Client: Which surface of the target, a bacterial ester cyclase, does this nanobody cover?

Consultant: A patch of helices, strands and loops, where acidic side chains lie among aromatic and small nonpolar ones. All structures and outcomes here come from computation, not from experiment.

Client: The target sequence is: MSEAELRDFFQRYIDALNAHAFHRMTEFVHDELVMNGDPVTRKDIIAAMEGHTDAVPDFTWRVKDLAVDGDRVAARLFNRGTPAKEWFGVLPTGATIEYAEYAFHKVRDGRFYEMNYLIDTQAVERQLAV

The starting nanobody is: QVQLQESGGGLVQAGGSLRLSCTTSGFIDSIFAISWFRQAPGEEREFVGAIWRLTGKTDYADSVKGRFTISRDNAKNTFYLQMNSLKTEDTAVYYCAKPLDPGTDVRSGRGKYWGQGTQVTVSS

Here is the predicted structure of the unmutated complex.
């Protein structure tokens, strides 16, 4: 996959996330992959994403920076949402939460086979008043 | 190879107590919560309780509320399930699990990475 193709692939992945069309992960992740060091399945990831947007129905991911090197994508994301259900163990306050996410993912055969991410949990905690 | 490893299972008489441990390896910052589930032979996995790592908030199934306590030791990357007043119906393989996403429902058996389990047997 060329650099331009991988940038397009990542943008299409984020577009699918923002559409909350998580069934489309068949286009972007392998059946089995490693996430943050844990062997997981696509089915597990879809279920996690569905739970996330069930709790935060207006959740969005926005790409702030994107770098590509070979089979690797590094991204800085700006995430935003207003929890409607318990999220991080905190009942909704009506507050909109914003935080950075950093991702470093690897592609093989046109799909992610390794995904690594961290989020700014301190920013989340401050905004949830916890 | 981030792993969840349960330990502390065994045989105990009804009315007794047992403490299970769930030890995590790798980056603790990627662990938002730990859920405990159990599975008796021929049954589906059943939610027991959960703890959010950062706040320490806990949640329990009605069947164990008041008898089981979940706690954490962040310095040791370890979560505990203290089981008191054990009953024969508590006999099961106990699993710890972590959500793959910070918004994952801790009560759900979906969207999680699982440990290998530890057997708890409560004799009458």
């Amino acid at each position: 996959m060329s650099e331009a193709e991988l940038r397009d692939f990542f943008q299409r992945y984020i577009d699918a996330l923002n559409a909350h069309a998580f069934h489309r992960m068949t286009e972007f992740v392998h059946d089995e992959l490693v996430m943050n060091g844990d062997p997981v399945t696509r089915k597990d990831i879809i279920a996690a994403m569905e739970g996330h947007t069930d709790a935060v129905p207006d959740f969005t991911w926005r790409v702030k920076d994107l770098a590509v090197d070979g089979d690797r994508v590094a991204a800085r994301l700006f995430n935003r949402g207003t929890p409607a259900k318990e999220w991080f163990g905190v009942l909704p306050t009506g507050a909109t939460i914003e935080y950075a996410e950093y991702a470093f993912h690897k592609v093989r055969d046109g799909r992610f086979y390794e995904m690594n991410y961290l989020i700014d949990t301190q920013a989340v905690e401050r905004q949830l008043a916890v | 190879q981030v792993q969840l490893q349960e330990s502390g299972g065994g045989l105990v008489q009804a009315g007794g107590s047992l403490r299970l441990s769930c030890t995590t390896s790798g980056f603790i910052d990627s662990i938002f919560a730990i859920s405990w589930f159990r599975q008796a032979p021929g049954e589906e996995r059943e939610f027991v309780g959960a703890i959010w790592r950062l706040t320490g908030k806990t949640d329990y199934a009605d069947s164990v509320k008041g008898r089981f306590t979940i706690s954490r030791d962040n310095a040791k990357n370890t979560f505990y399930l203290q089981m008191n007043s054990l009953k024969t119906e508590d006999t099961a393989v106990y699993y710890c699990a972590k959500p793959l996403d910070p918004g994952t429902d801790v009560r759900s058996g979906r969207g999680k990475y699982w440990g290998q389990g530890t057997q708890v047997t409560v004799s009458s």

How do they meet?

Consultant: Numbering runs sequentially along each chain, with no antibody scheme. The binder's CDR3 lies across target D38 to H52 and reaches F88, which CDR1 and CDR2 also touch. Each step modifies the parent sequence, meaning the best design so far.

Client: What does G111D/Y113G in CDR3 do?

Consultant: Predicted affinity falls sharply. Binder Y113 rests against target D38 and P39, while G111 grazes target D44, A47 and A48. The variant has no reliable placement. Losing the ring or putting an acid near D44 could each be responsible.

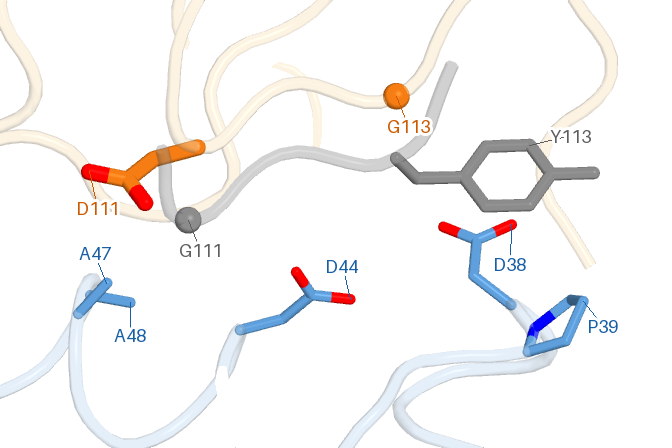
G111D/Y113G with target D38, P39, D44, A47 and A48, showing old side chains in gray, new ones in orange and target residues in blue. Each close-up shows one of several predicted models, with close polar atoms joined by dashes; the text goes by what most predictions agree on, which may be fewer bonds.

Client: And K98T, also in CDR3?

Consultant: It ranks far lower. Binder K98 forms a salt bridge with target D38, and with threonine the complex cannot be modelled confidently. Threonine is probably too short to reach that carboxylate.

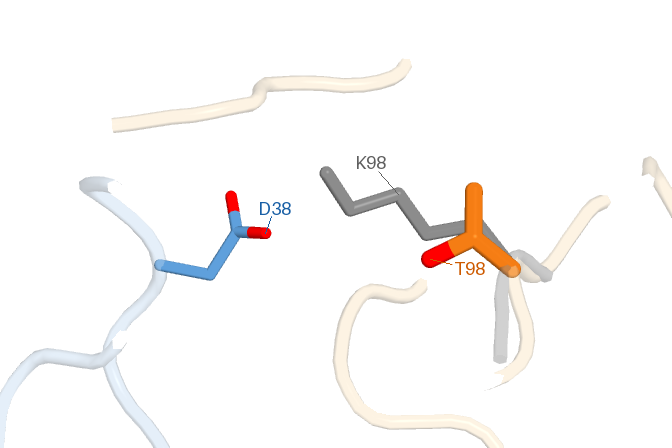
K98T laid onto the parent's pose, beside target D38.

Client: How about F32E/P102L, in CDR1 and CDR3?

Consultant: Predicted affinity is much lower. Both original residues lie against target F88 and I119, and no dependable pose emerges without them. A charge may suit this greasy patch poorly, or the loop may need proline's rigidity; the step cannot separate the two.

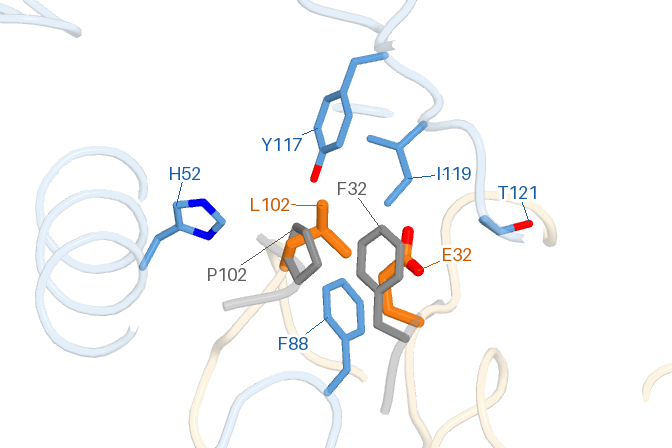
F32E/P102L with target H52, F88, Y117, I119 and T121.

Client: What comes of S108T in CDR3?

Consultant: The ranking hardly moves, so the parent sequence stays. Neither side chain makes lasting contact with the target. Elsewhere, binder P102 gains a backbone hydrogen bond with target F88, while binder T55 leaves target V130.

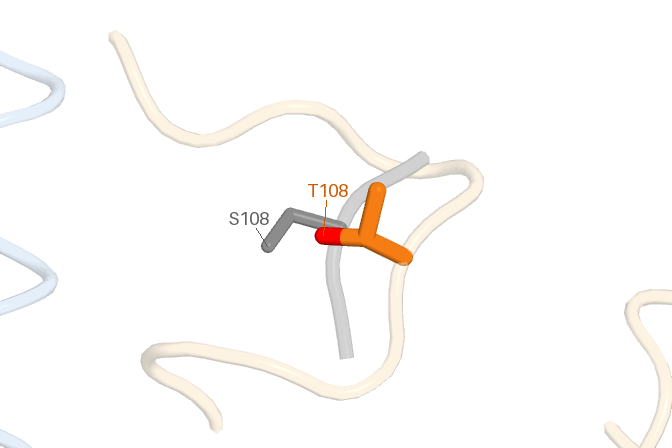
S108T, with no target residue near enough to draw.

Client: And T104V in the same loop?

Consultant: Predicted affinity rises, and this becomes the parent sequence. Threonine only brushes target A48, whereas valine settles against it. Exchanging a hydroxyl for a methyl plausibly suits that nonpolar spot on the helix. Binder L54 also gains contact with target V130, and the backbone bond between binder P102 and target F88 appears, though that bond accompanies S108T without benefit.

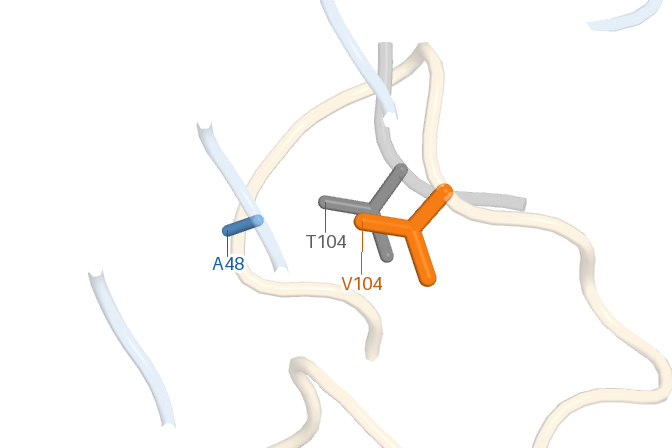
T104V beside target A48.

Client: What does S30N/D101S do on top of that?

Consultant: It ranks higher, and both substitutions carry forward. In CDR1, S30 skims target N36, while N30 hydrogen-bonds to the backbone of target Y117. In CDR3, S101 still lies against target A48 and H52 but exchanges aspartate's hydrogen bond to H52 for one to the A48 backbone. Binder P102 now meets H52 too. Shedding a negative charge may help on this acidic surface, but neither substitution can be credited alone.

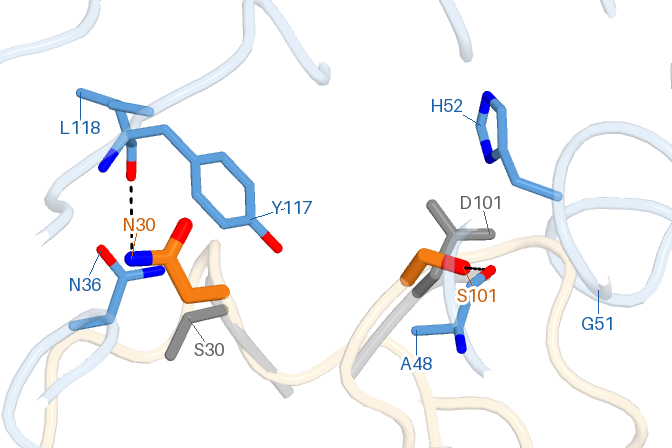
S30N/D101S with target N36, A48, G51, H52, Y117 and L118.

Client: What about G103R/R110A in CDR3?

Consultant: Predicted affinity falls steeply. Binder G103 sits lightly against target G51, H52, A55 and W87, while R110 touches target A47 and pairs with E50. The variant's placement is uncertain. Arginine may not fit where glycine does, and alanine cannot keep the salt bridge.

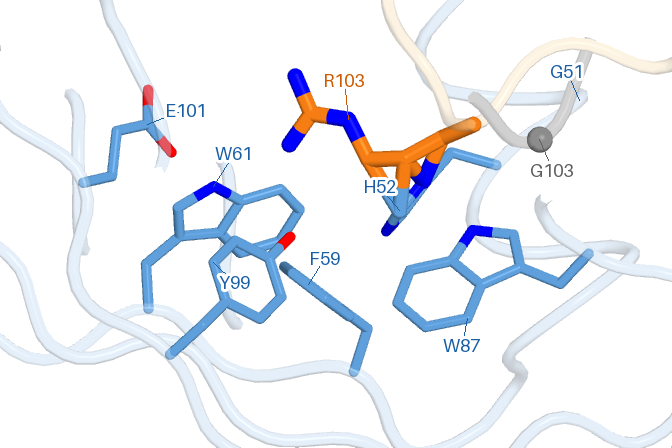
G103R with target residues including G51, H52, W61 and W87.

Client: And G111F by itself?

Consultant: That ranks far lower. Glycine lies close to the target helix, but phenylalanine finds no stable partner. Binder V104 loses target A48, binder Y113 loses target P39, and the binder L100 backbone loses its hydrogen bond to target Y117. Bulk here probably displaces CDR3, which would also fit the G111D/Y113G result.

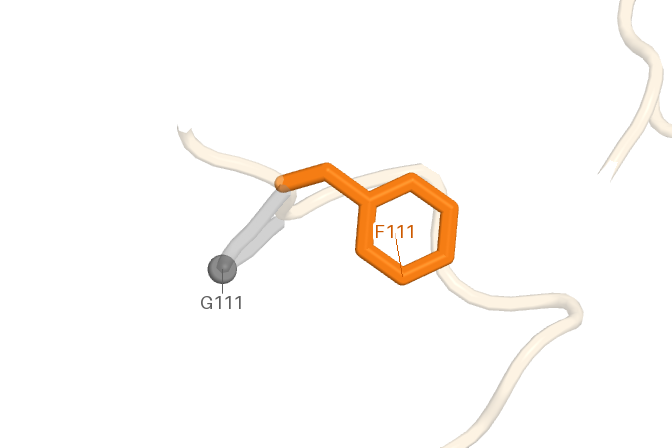
G111F, with the parent laid onto the new pose and no target residue near enough to draw.

Client: How does W52L/K57L in CDR2 fare?

Consultant: Predicted affinity is far lower. Binder W52 covers target F88 and G89, whereas leucine keeps only G89. Binder K57 forms a salt bridge with target E86, while L57 merely grazes G89. The backbone bond from binder P102 to F88 also goes. Lost aromatic packing and lost charge pairing may both contribute.

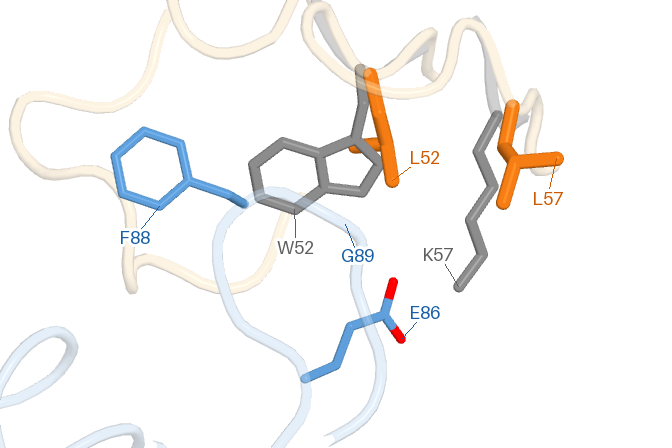
W52L/K57L with target E86, F88 and G89.

Client: What happens with K98Y?

Consultant: It ranks about level, and lysine stays. Tyrosine replaces the salt bridge to target D38 with a hydrogen bond, and the binder G111 backbone gains one to target D44. Set beside K98T, this suggests that reaching D38 with a donor matters more than charge.

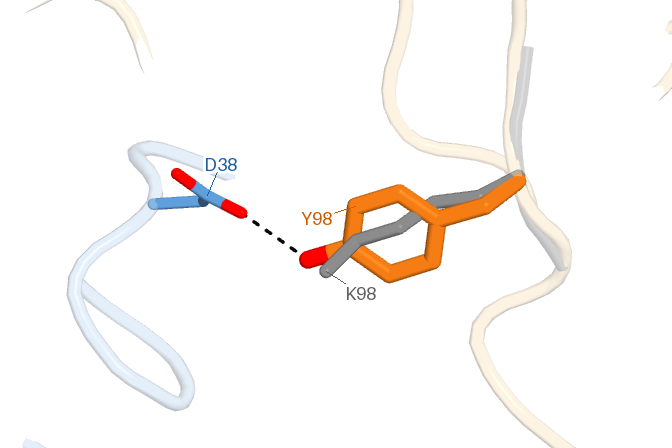
K98Y beside target D38.

Client: And L54D/Y113W, in CDR2 and CDR3?

Consultant: There is a large fall in predicted affinity. Binder L54 leans on target F88 and E125, and Y113 on target D38 and P39; the variant yields no trustworthy pose. Aspartate may repel E125, or tryptophan may be too large for tyrosine's place.

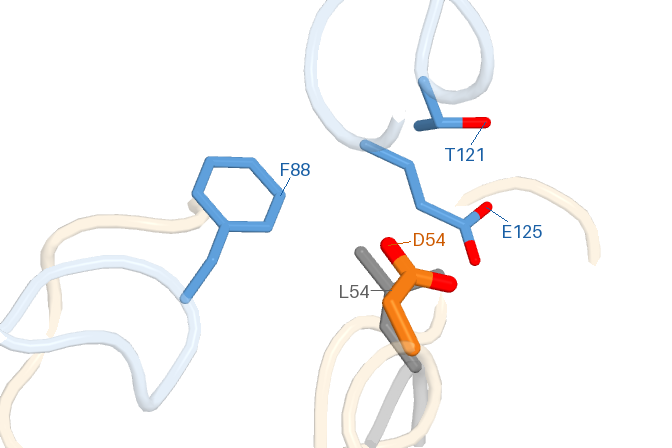
L54D with target F88, T121 and E125.

Client: What about Y113R alone?

Consultant: It ranks much lower. Arginine gains a salt bridge with target D38 but gives up P39. Binder S101 also loses its hold on target A48, and binder P102 leaves target H52. Tyrosine's fit against the proline may help seat the whole loop, which an added charge pair apparently cannot replace.

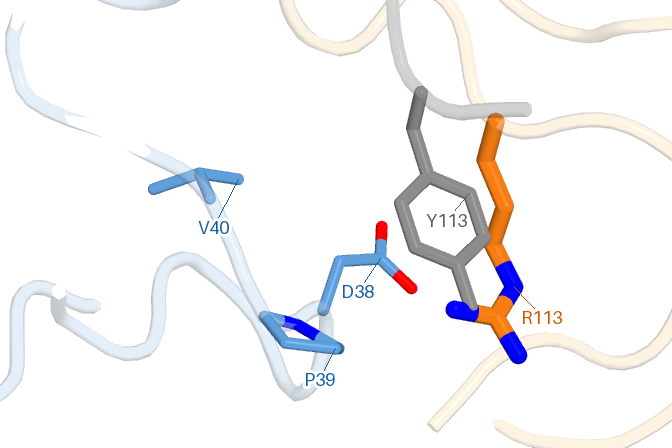
Y113R with target D38, P39 and V40.

Client: And its neighbor, K112F?

Consultant: Predicted affinity is higher, so F112 joins the parent sequence. Both lysine and phenylalanine make only glancing contact with target D44, so the contacts do not explain the gain.

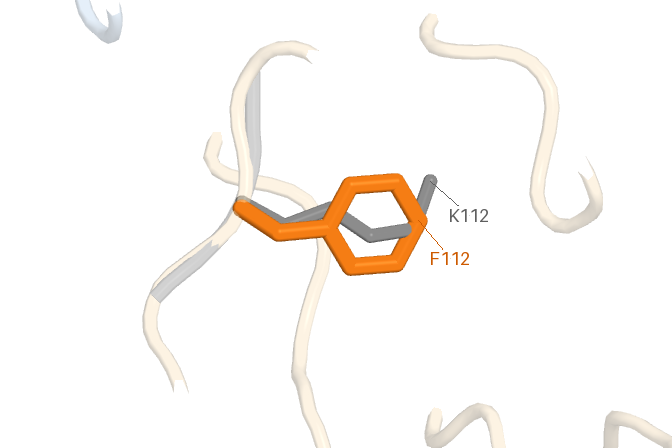
K112F, with no target residue close enough to show.

Client: What does L100F in CDR3 do?

Consultant: Predicted affinity falls a long way. Leucine nestles against target V40 and D44, and phenylalanine adds M35, D38, I45 and A48. However, binder S101, V104 and R110 lose their packing against target H52, A48 and A47, respectively. The larger ring seems to make its contacts at the expense of the rest of the loop.

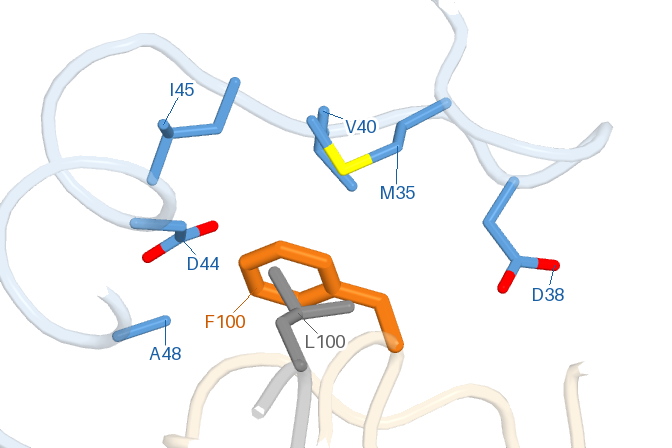
L100F with target M35, D38, V40, D44, I45 and A48.

Client: How does K98Y fare with F112 present?

Consultant: Predicted affinity is essentially unchanged, and the substitution is not kept. Again a hydrogen bond to target D38 stands in for the salt bridge, and this time binder F32 regains contact with target I119.

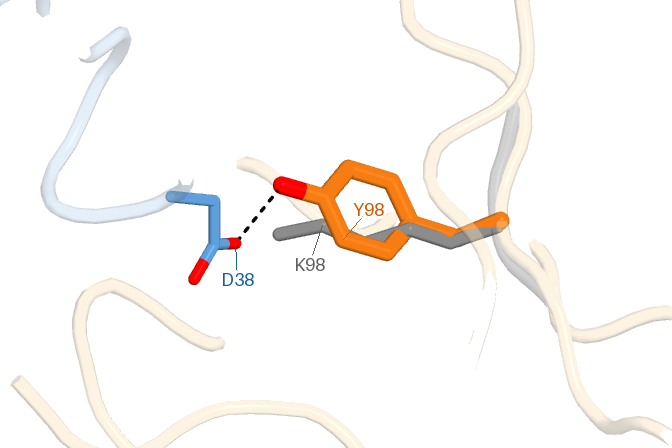
K98Y and target D38.

Client: And L54H in CDR2?

Consultant: It ranks about the same, so leucine remains. Histidine gives up target F88 but stays against E125 and hydrogen-bonds to it, plausibly an even trade.

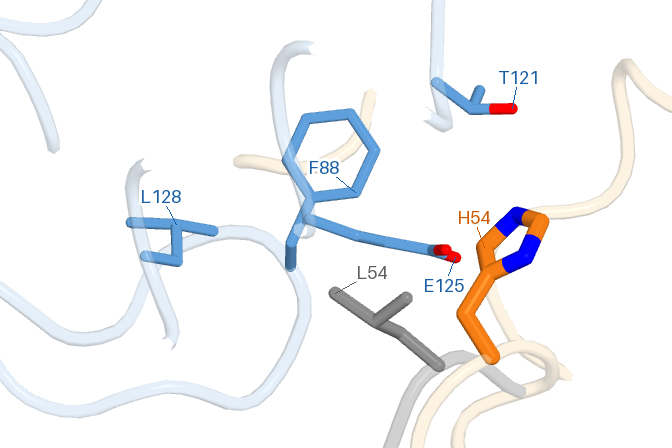
L54H with target F88, T121, E125 and L128.

Client: Which design is best overall?

Consultant: The one carrying S30N/D101S/T104V/K112F. It ranks far higher than the start, and its interface is predicted with confidence. Its sequence is: QVQLQESGGGLVQAGGSLRLSCTTSGFIDNIFAISWFRQAPGEEREFVGAIWRLTGKTDYADSVKGRFTISRDNAKNTFYLQMNSLKTEDTAVYYCAKPLSPGVDVRSGRGFYWGQGTQVTVSS

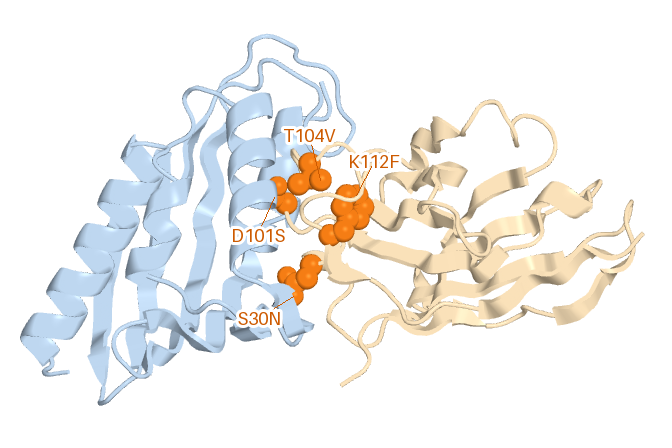
The whole final complex, with the target pale blue, the binder pale orange and side chains that differ from the start as orange spheres.

Client: So what does this target want from a binder?

Consultant: The predictions favor a CDR3 fitted closely to the target helix around A48 and H52. On the binder, that means leucine at 100 and a small nonpolar valine at 104. Serine at 101, proline at 102 and glycine at 103 complete that fit, though their evidence comes from paired substitutions, as does that for asparagine at 30. Phenylalanine at 112 is favored for reasons that remain unclear.

At target D38 and P39, the predictions favor binder Y113 and a long hydrogen-bond donor at 98, either lysine or tyrosine. Paired steps also support keeping the binder's aromatic F32 and W52 against target F88, and its positive K57 and R110 opposite target E86 and E50. Binder position 54 accepts leucine or histidine.

They disfavor extra bulk at binder positions 100 and 111, a short side chain at 98, arginine at 113 and, less certainly, acids at 32, 54 and 111. A new contact tends not to raise predicted affinity when it costs CDR3 its hold on the helix.